Mutating a nanobody against a bacterial thioredoxin family protein

The chemical problem at this site on a bacterial thioredoxin family protein was its mixed surface. Loops carrying tryptophan, phenylalanine and valine lay among acidic and basic side chains, so a binder had to cover greasy groups without stranding their polar neighbours away from water. All the structures and effects described here came from computation, and none was checked at the bench.

Target sequence: MKQRKRILGGLAGAALIVSSTTAIAQANREESIYPEPEVAPKEIKAALAKAGREHKRVILDFGGDWCGDCRVLDRFFHQEPNASLVKAHFVLVHVNIGQFDRNQEIAKQYGVPLAKGVPALAVLDAKGHPVFSQKQGEFESMRKMDPASVTQFLKRWKR

Starting nanobody: DVQLVESGGGLVQPGGSLRLSCAASGFTSSIDLMGWFRQAPGKEREFIGAILVSTGKIYYEVSEKGRFTISRDNSKNTLYLQMNSLRPEDTAVYYCAAATELNFGGGFKYWGQGTLVTVSS

Folding the sequences together gives this model.
């Protein structure tokens, strides 16, 4: 009958810590697109697992909040028809590169040369193999600020 | 002897302008990234912006709001920071920083000594 009463103690303590930390993190997310750099390995692992369960691909979006083109690309990902395409076919992961000093090994692992600029994209299958890696200054192509170019990209690289 | 030397700092009144320069010398590898930072007394160093030398793309910290302009003279290996509409809160030591092709991705490995900008009536 009784579930373990650790629920009361654990829930109260966890709720208090989670509420304070979550509120600060949620406020920061409302102002920012890219989470703290150190969470990237966990978020990629979770995204690959979710992509496998849902028969989707993973988009890695390398950049930072300081990057104006990165903000424009994210806006295009979240407006129709792109928002529906992303939701239906992808798991989007924002990989924070700091000031060109964080997560460089992840970009290298997935074949994305960050010296060619950001935002920079990779598309992974659910096993983590890149099916697309941005190799050149495509941020100039993405920077043309044409939502239809993003739509064509999403249609091309969906599963 | 790798050096980054900032100049152009000084005292300026609110609303004024300054142009900072950073001369790079002694580099034997290509510089891939140059940037500007600042540190006000008692505060953490903050990123202003950077240029990727290979593409010429310039990135600014979002809070900068367009008052600062970064440019580079490739022939003189000199980075500039044009600062307009200066405010007292812009008072800080301004640092130039760089990364070469050999240390790109490890952050800015080379730093200047800094130049003081004071914005005060």
């Amino acid at each position: 009958m009784k579930q373990r009463k650790r629920i009361l103690g654990g829930l109260a303590g966890a709720a208090l810590i989670v509420s304070s930390t979550t509120a600060i993190a949620q406020a920061n997310r409302e102002e920012s697109i890219y989470p703290e750099p150190e969470v990237a390995p966990k978020e990629i692992k979770a995204a690959l697992a979710k992509a496998g369960r849902e028969h989707k691909r993973v988009i890695l979006d390398f950049g930072g909040d300081w990057c104006g083109d990165c903000r424009v690309l994210d806006r295009f990902f979240h407006q129709e028809p792109n928002a529906s395409l992303v939701k239906a076919h992808f798991v989007l992961v924002h990989v924070n590169i700091g000031q060109f000093d964080r997560n460089q090994e992840i970009a290298k692992q997935y074949g994305v040369p960050l010296a060619k600029g950001v935002p920079a994209l990779a598309v992974l299958d659910a096993k983590g193999h890149p099916v697309f890696s941005q190799k050149q200054g495509e941020f100039e192509s993405m920077r043309k600020m044409d939502p239809a170019s993003v739509t064509q990209f999403l249609k091309r690289w969906k599963r | 002897d790798v050096q980054l030397v900032e100049s152009g700092g000084g005292l300026v009144q609110p609303g004024g302008s300054l142009r900072l320069s950073c001369a790079a010398s002694g580099f034997t590898s290509s510089i891939d990234l140059m940037g500007w930072f600042r540190q006000a007394p008692g505060k953490e160093r903050e990123f202003i912006g950077a240029i990727l030398v290979s593409t010429g793309k310039i990135y600014y910290e979002v809070s900068e709001k367009g008052r600062f302009t970064i440019s580079r003279d490739n022939s003189k290996n000199t980075l500039y920071l044009q600062m307009n509409s200066l405010r007292p809160e812009d008072t800080a030591v301004y640092y130039c920083a760089a990364a070469t092709e050999l240390n790109f991705g490890g952050g800015f490995k080379y730093w200047g000594q800094g130049t003081l900008v004071t914005v005060s009536s």

Numbering runs sequentially along each chain, with no antibody scheme. In the starting model, the binder's L33 (CDR1), L52 and Y59 (CDR2), and F104 (CDR3) gathered around target F100, while binder K57 formed a salt bridge with target D69. Each mutant was compared with the parent sequence, meaning the best design up to that point.

The first mutant combined I31T in CDR1 with G105L in CDR3, and predicted affinity rose. Position 31 had no lasting contact either way, and L105 only grazed target Q104, as the glycine had. Elsewhere, binder D32 settled against target A115 and binder K57 gained a hydrogen bond to the target V118 backbone, so the benefit may have been indirect. Both mutations were kept.

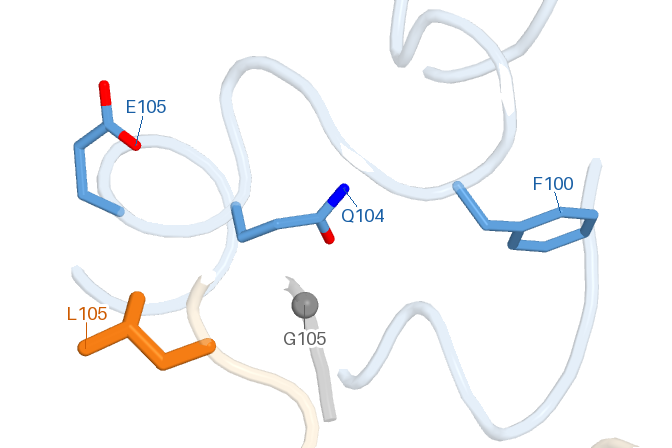
G105L near target F100, Q104 and E105, with the old side chain gray, the new one orange and target residues blue. Throughout, dashed lines are the polar contacts of just the one model drawn; the text follows the consensus of the predictions, so the two can differ.

L33I alone lowered predicted affinity. Isoleucine lay against target F100 just as leucine had, but binder K57 lost its bond to the target V118 backbone and its packing against E140. Moving the branch closer to the main chain may have nudged the neighbouring loop. The parent sequence stayed as it was.

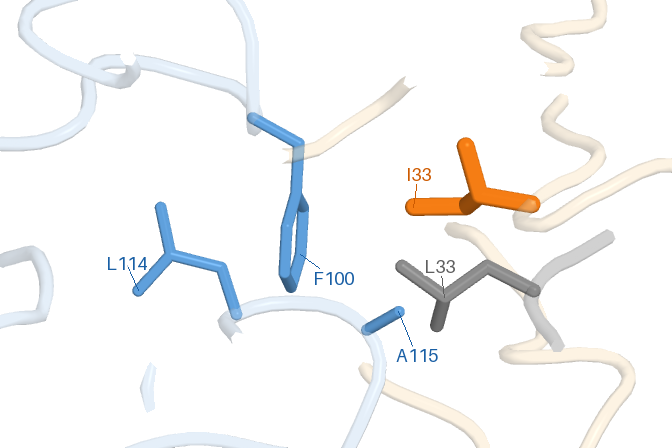
L33I beside target F100, L114 and A115.

With L33P and Y59H together, predicted affinity fell sharply. The mutant could not be placed reliably, so its contacts were unknown. In the parent sequence, L33 touched target F100, while Y59 lay against target W66, F100 and V118 and hydrogen-bonded to the V118 backbone. Proline could have distorted CDR1, or the shorter histidine could have fallen short of that bond.

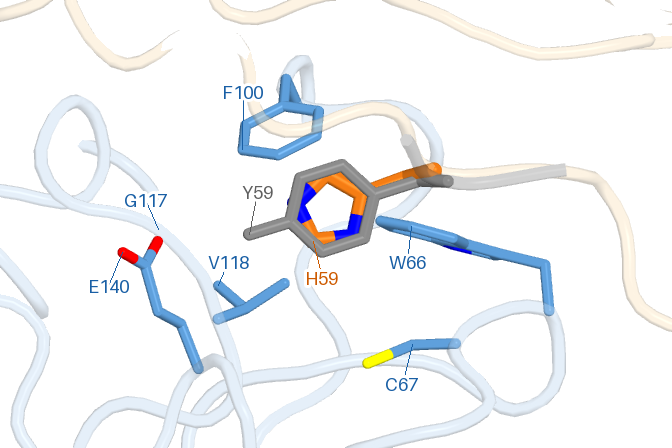
Y59H among target W66, C67, F100 and V118.

The CDR1 pair D32T and L33F brought a large drop in predicted affinity. T32 still met target A115, and F33 reached both F100 and A115, but binder K57 lost a salt bridge to target E140. The bulkier ring may have altered the fit, though these modest changes did not explain so large a fall.

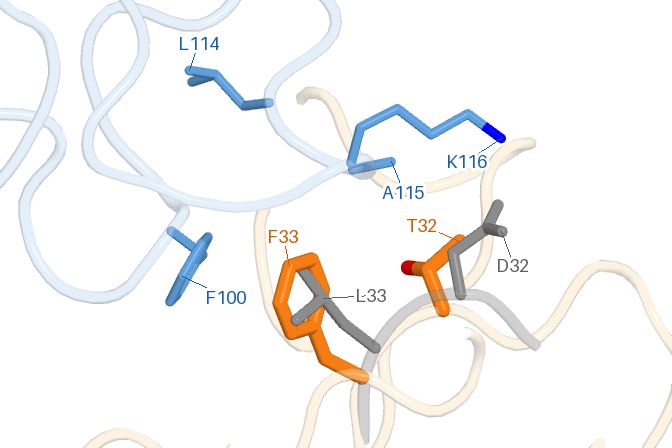
D32T and L33F with target F100, L114, A115 and K116.

Combining L33G with K57Y sent predicted affinity far down and left no dependable model of the complex. The binder's lysine had paired with target D69 and E140 and bonded to the backbones of V118 and E140. Tyrosine removed the positive charge from that acidic spot, while glycine removed a side chain from against target F100. Either could have been costly.

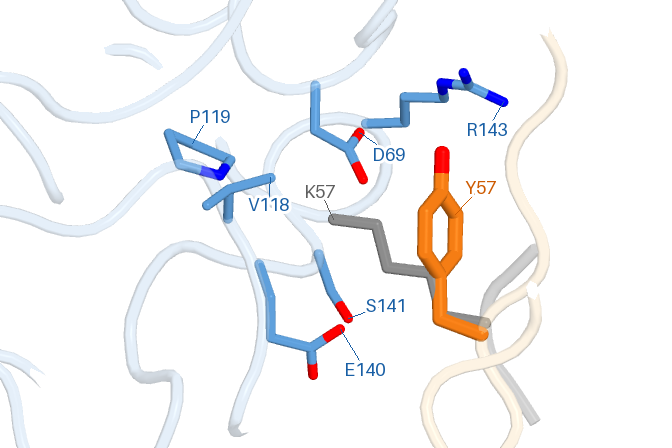
K57Y laid onto the parent sequence's pose, near target D69, V118, E140 and R143.

For L52F, F104Y and G106N, predicted affinity fell steeply, and the binding geometry was uncertain. Binder L52 had rested on target A115 and K116, whereas the two CDR3 residues had only skimmed the surface around target Q104. Crowding at position 52 was plausible, but the three effects could not be separated.

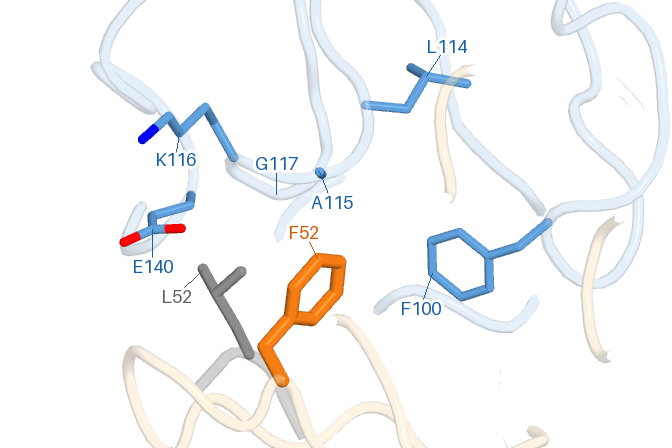
L52F beside target F100, A115 and K116.

K57P with F104T reduced predicted affinity. Proline made no persistent contact, giving up the lysine's salt bridges to target D69 and E140 along with its hydrogen bonds. T104 merely brushed target Q104 and K108. Since F104 had been making little contact, the lost polar network seemed the likelier cause.

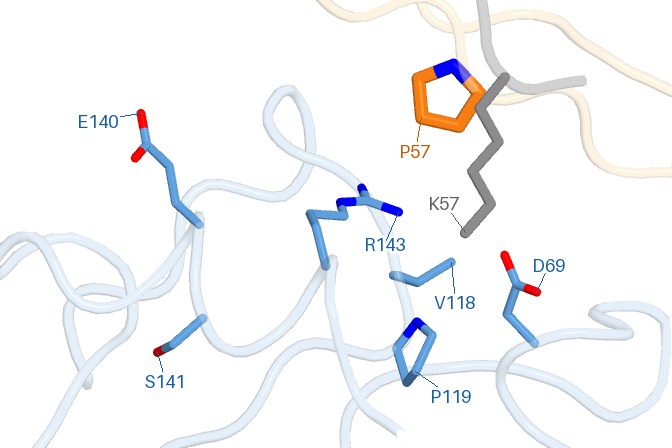
K57P near target D69, V118 and E140.

The single CDR3 mutation F108W raised predicted affinity. Phenylalanine had hardly reached target Q99, but tryptophan hydrogen-bonded to its backbone and lay against target D101. An indole offers an NH donor that a phenyl ring lacks, which probably suited this polar edge. Other CDR3 residues engaged too, with L102 and N103 gaining contacts to target A115 and the G106 backbone bonding to target Q104. Although binder K57 lost its salt bridge to target E140, W108 joined the parent sequence.

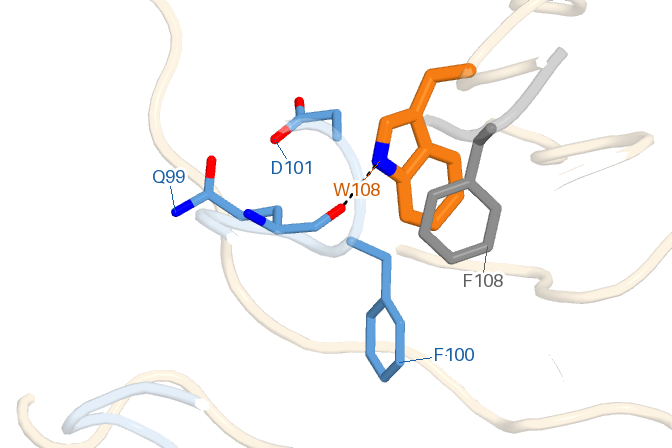
F108W alongside target Q99, F100 and D101.

Y59F plus L102F cut predicted affinity heavily, and no trustworthy pose emerged. Phenylalanine at 59 kept the ring but lacked the hydroxyl that presumably made the bond to the target V118 backbone. In CDR3, a larger ring replaced a leucine that had fitted against target F100 and A115, so crowding was another possible explanation.

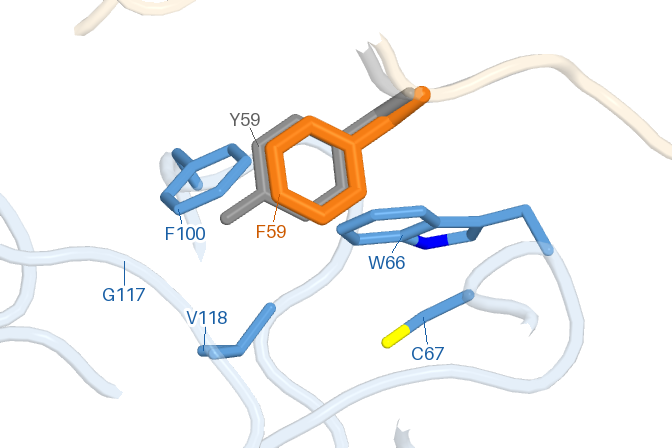
Y59F laid onto the parent sequence's pose, among target W66, F100 and V118.

Predicted affinity fell a long way with D32Q, K57F and G106S, and the mutant's position on the target was unresolved. Previously, binder D32 had touched target A115, the G106 backbone had bonded to target Q104, and K57 had held target D69 and the V118 backbone. Phenylalanine could replace neither of the lysine's interactions, which may have accounted for part of the loss.

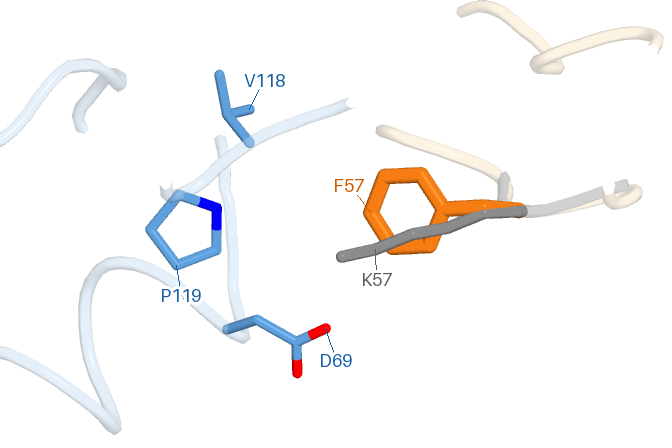
K57F placed on the parent sequence's pose, near target D69, V118 and P119.

The mutant carrying L33M and Y59E had much lower predicted affinity. Methionine still touched target F100, and glutamate kept contact with W66 and F100 and even a hydrogen bond to the V118 backbone. However, it put a negative charge near target D69. The binder shifted, and its N103 lost backbone partners at target L114 and A115. Repulsion was a reasonable suspect, and keeping the V118 bond was evidently not enough.

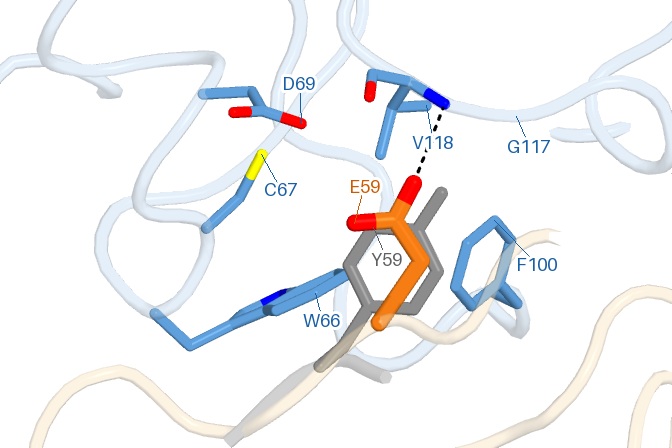
Y59E with target W66, D69, F100 and V118.

Pairing Y59F with N103M produced a steep fall in predicted affinity, with no reliable structure to inspect. Binder N103 had lain against target P113 and A115 and hydrogen-bonded to the backbones of L114 and A115. Both mutations removed polar groups that could satisfy the target's main chain, a plausible cost at either position.

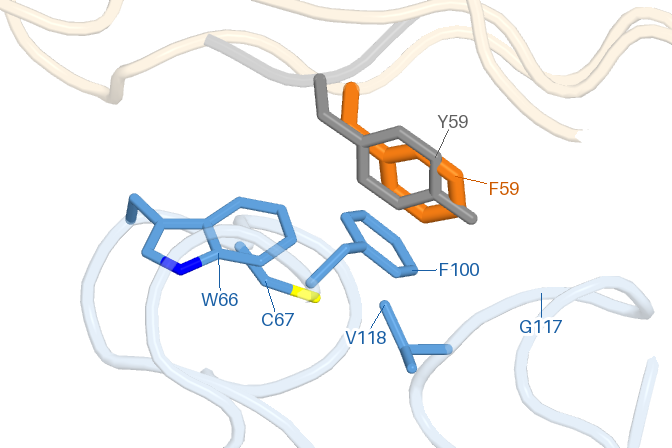
Y59F beside target W66, C67, F100 and V118.

When L33F and L102F were combined, predicted affinity dropped greatly and the binder could not be positioned with confidence. Both leucines had touched target F100, with L102 also reaching A115. Two rigid rings may have been too much for that shared space.

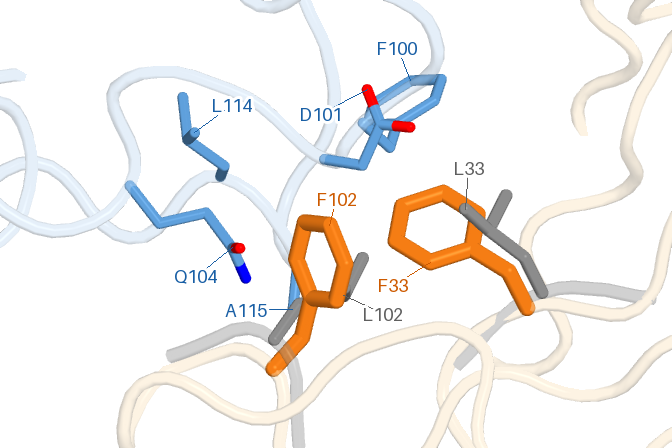
L33F and L102F around target F100, L114 and A115.

L33E, L102K and N103V together caused a severe fall in predicted affinity, and the new contacts could not be established. Charges replaced two leucines that had covered target F100, and valine could not reproduce the asparagine's bonds to the target backbone. The cost of stripping water from charged groups may have compounded that loss.

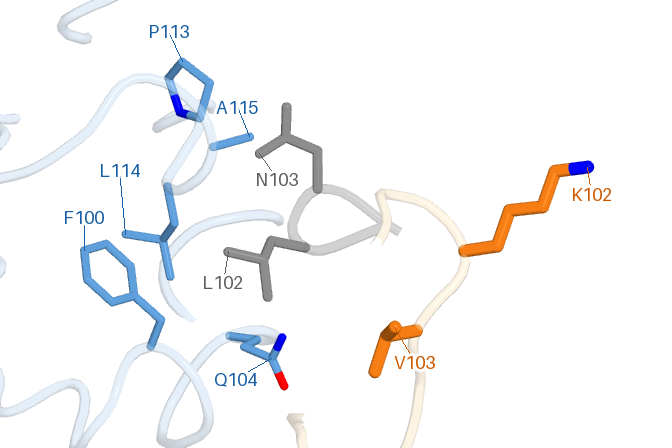
L102K and N103V laid onto the parent sequence's pose, near target F100, P113, L114 and A115.

On its own, L52W lowered predicted affinity sharply. Leucine had been resting on target K116, whereas tryptophan spread over F100, L114 and A115. Meanwhile, binder D32 left target A115 and binder K57 lost its bond to the target V118 backbone. The large ring apparently found room at its neighbours' expense.

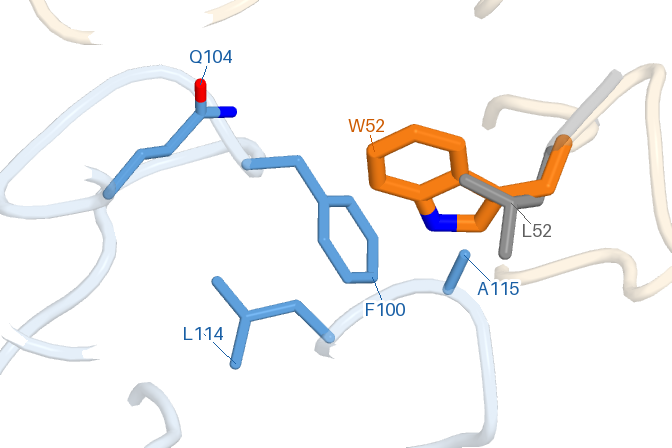
L52W with the old binder laid onto the new pose, beside target F100, Q104, L114 and A115.

With L33I, A99I and G106K, predicted affinity rose. In CDR3, A99 had made no lasting contact, but I99 reached target F100, which I33 also touched. K106 only brushed target Q104, and the binder's F104 backbone took over the bond that G106 had made there. Binder L52 returned to target F100 as L102 left it, and binder K57 lost its bond to target V118. Since L33I alone had been unfavourable in an earlier parent, its effect was probably offset or altered by the other changes. Added packing from I99 was a plausible contributor, though never isolated. All three mutations were carried forward.

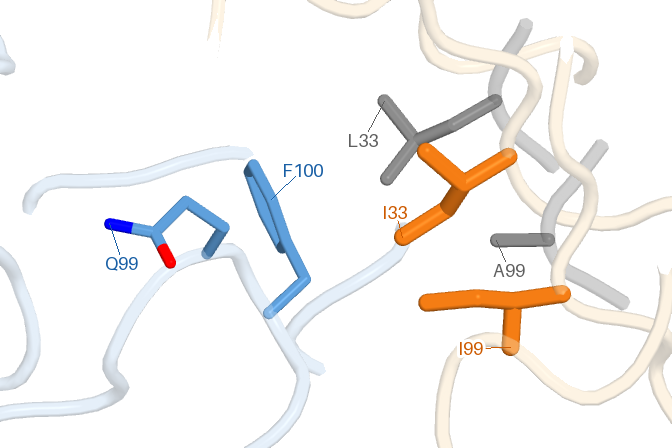
L33I and A99I next to target Q99 and F100.

The CDR2 pair L52H and T55H drove predicted affinity far down. H52 kept the contacts with target F100 and A115, reached G117 and bonded to the A115 backbone, while H55 only grazed target K116, where threonine had packed. In CDR3, F104 lost its bond to target Q104 and L105 left target E105. The new hydrogen bond may not have repaid those losses and the burial of a polar ring.

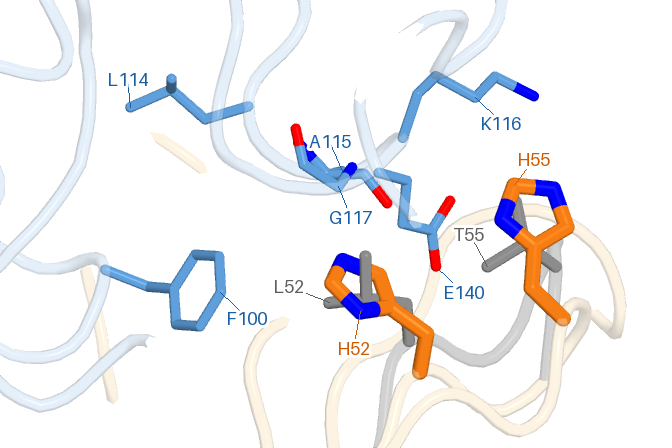
L52H and T55H near target F100, A115, K116 and E140.

D32V with Y59W gave a large fall in predicted affinity. Valine touched target A115 as aspartate had. Tryptophan stayed against target W66 and F100 but lost the tyrosine's contacts with C67 and V118, including the backbone hydrogen bond. That pointed to a poorer fit at position 59, although D32V could have contributed.

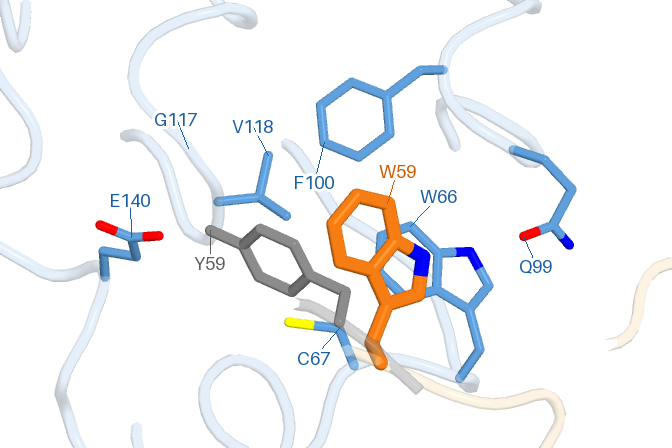
Y59W among target W66, C67, F100 and V118.

The best design overall carried I31T, L33I, A99I, G105L, G106K and F108W. Its predicted affinity was far above that of the starting nanobody, and its interface was modelled with confidence.

Final sequence: DVQLVESGGGLVQPGGSLRLSCAASGFTSSTDIMGWFRQAPGKEREFIGAILVSTGKIYYEVSEKGRFTISRDNSKNTLYLQMNSLRPEDTAVYYCAAITELNFLKGWKYWGQGTLVTVSS

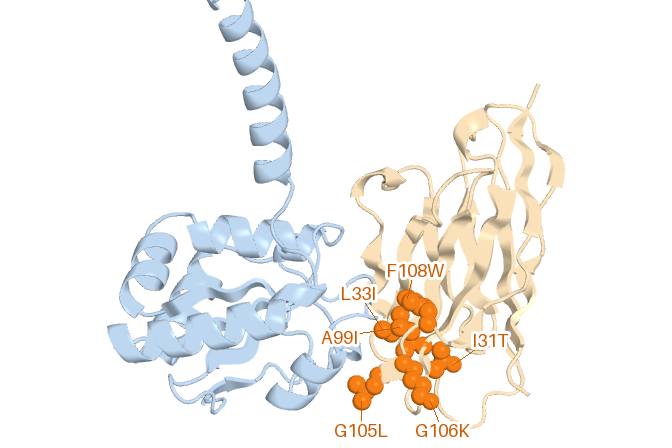
The whole final complex, with the target pale blue, the binder pale orange and side chains that differ from the start as orange spheres.

The predictions favoured a binder that surrounded target F100 with medium-sized aliphatic side chains, here I33, L52 and I99. Next to them, they favoured tyrosine at 59, whose ring covered target W66, C67 and F100 while it bonded to the V118 backbone, and lysine at 57 facing target D69 and E140. Around the edge, tryptophan at 108 supplied a hydrogen bond to the target Q99 backbone, and the main chain of binder F104 and L105 engaged target Q104.

The things to avoid were rings at binder positions 33, 52 and 102, charges in place of the leucines around target F100, an acid near target D69, and removal of the polar groups of binder K57, Y59 or N103. Most of those warnings came from combined mutations, with L52W the one ring tried alone. On balance, the models preferred snug aliphatic packing at the centre and well-placed polar partners around it.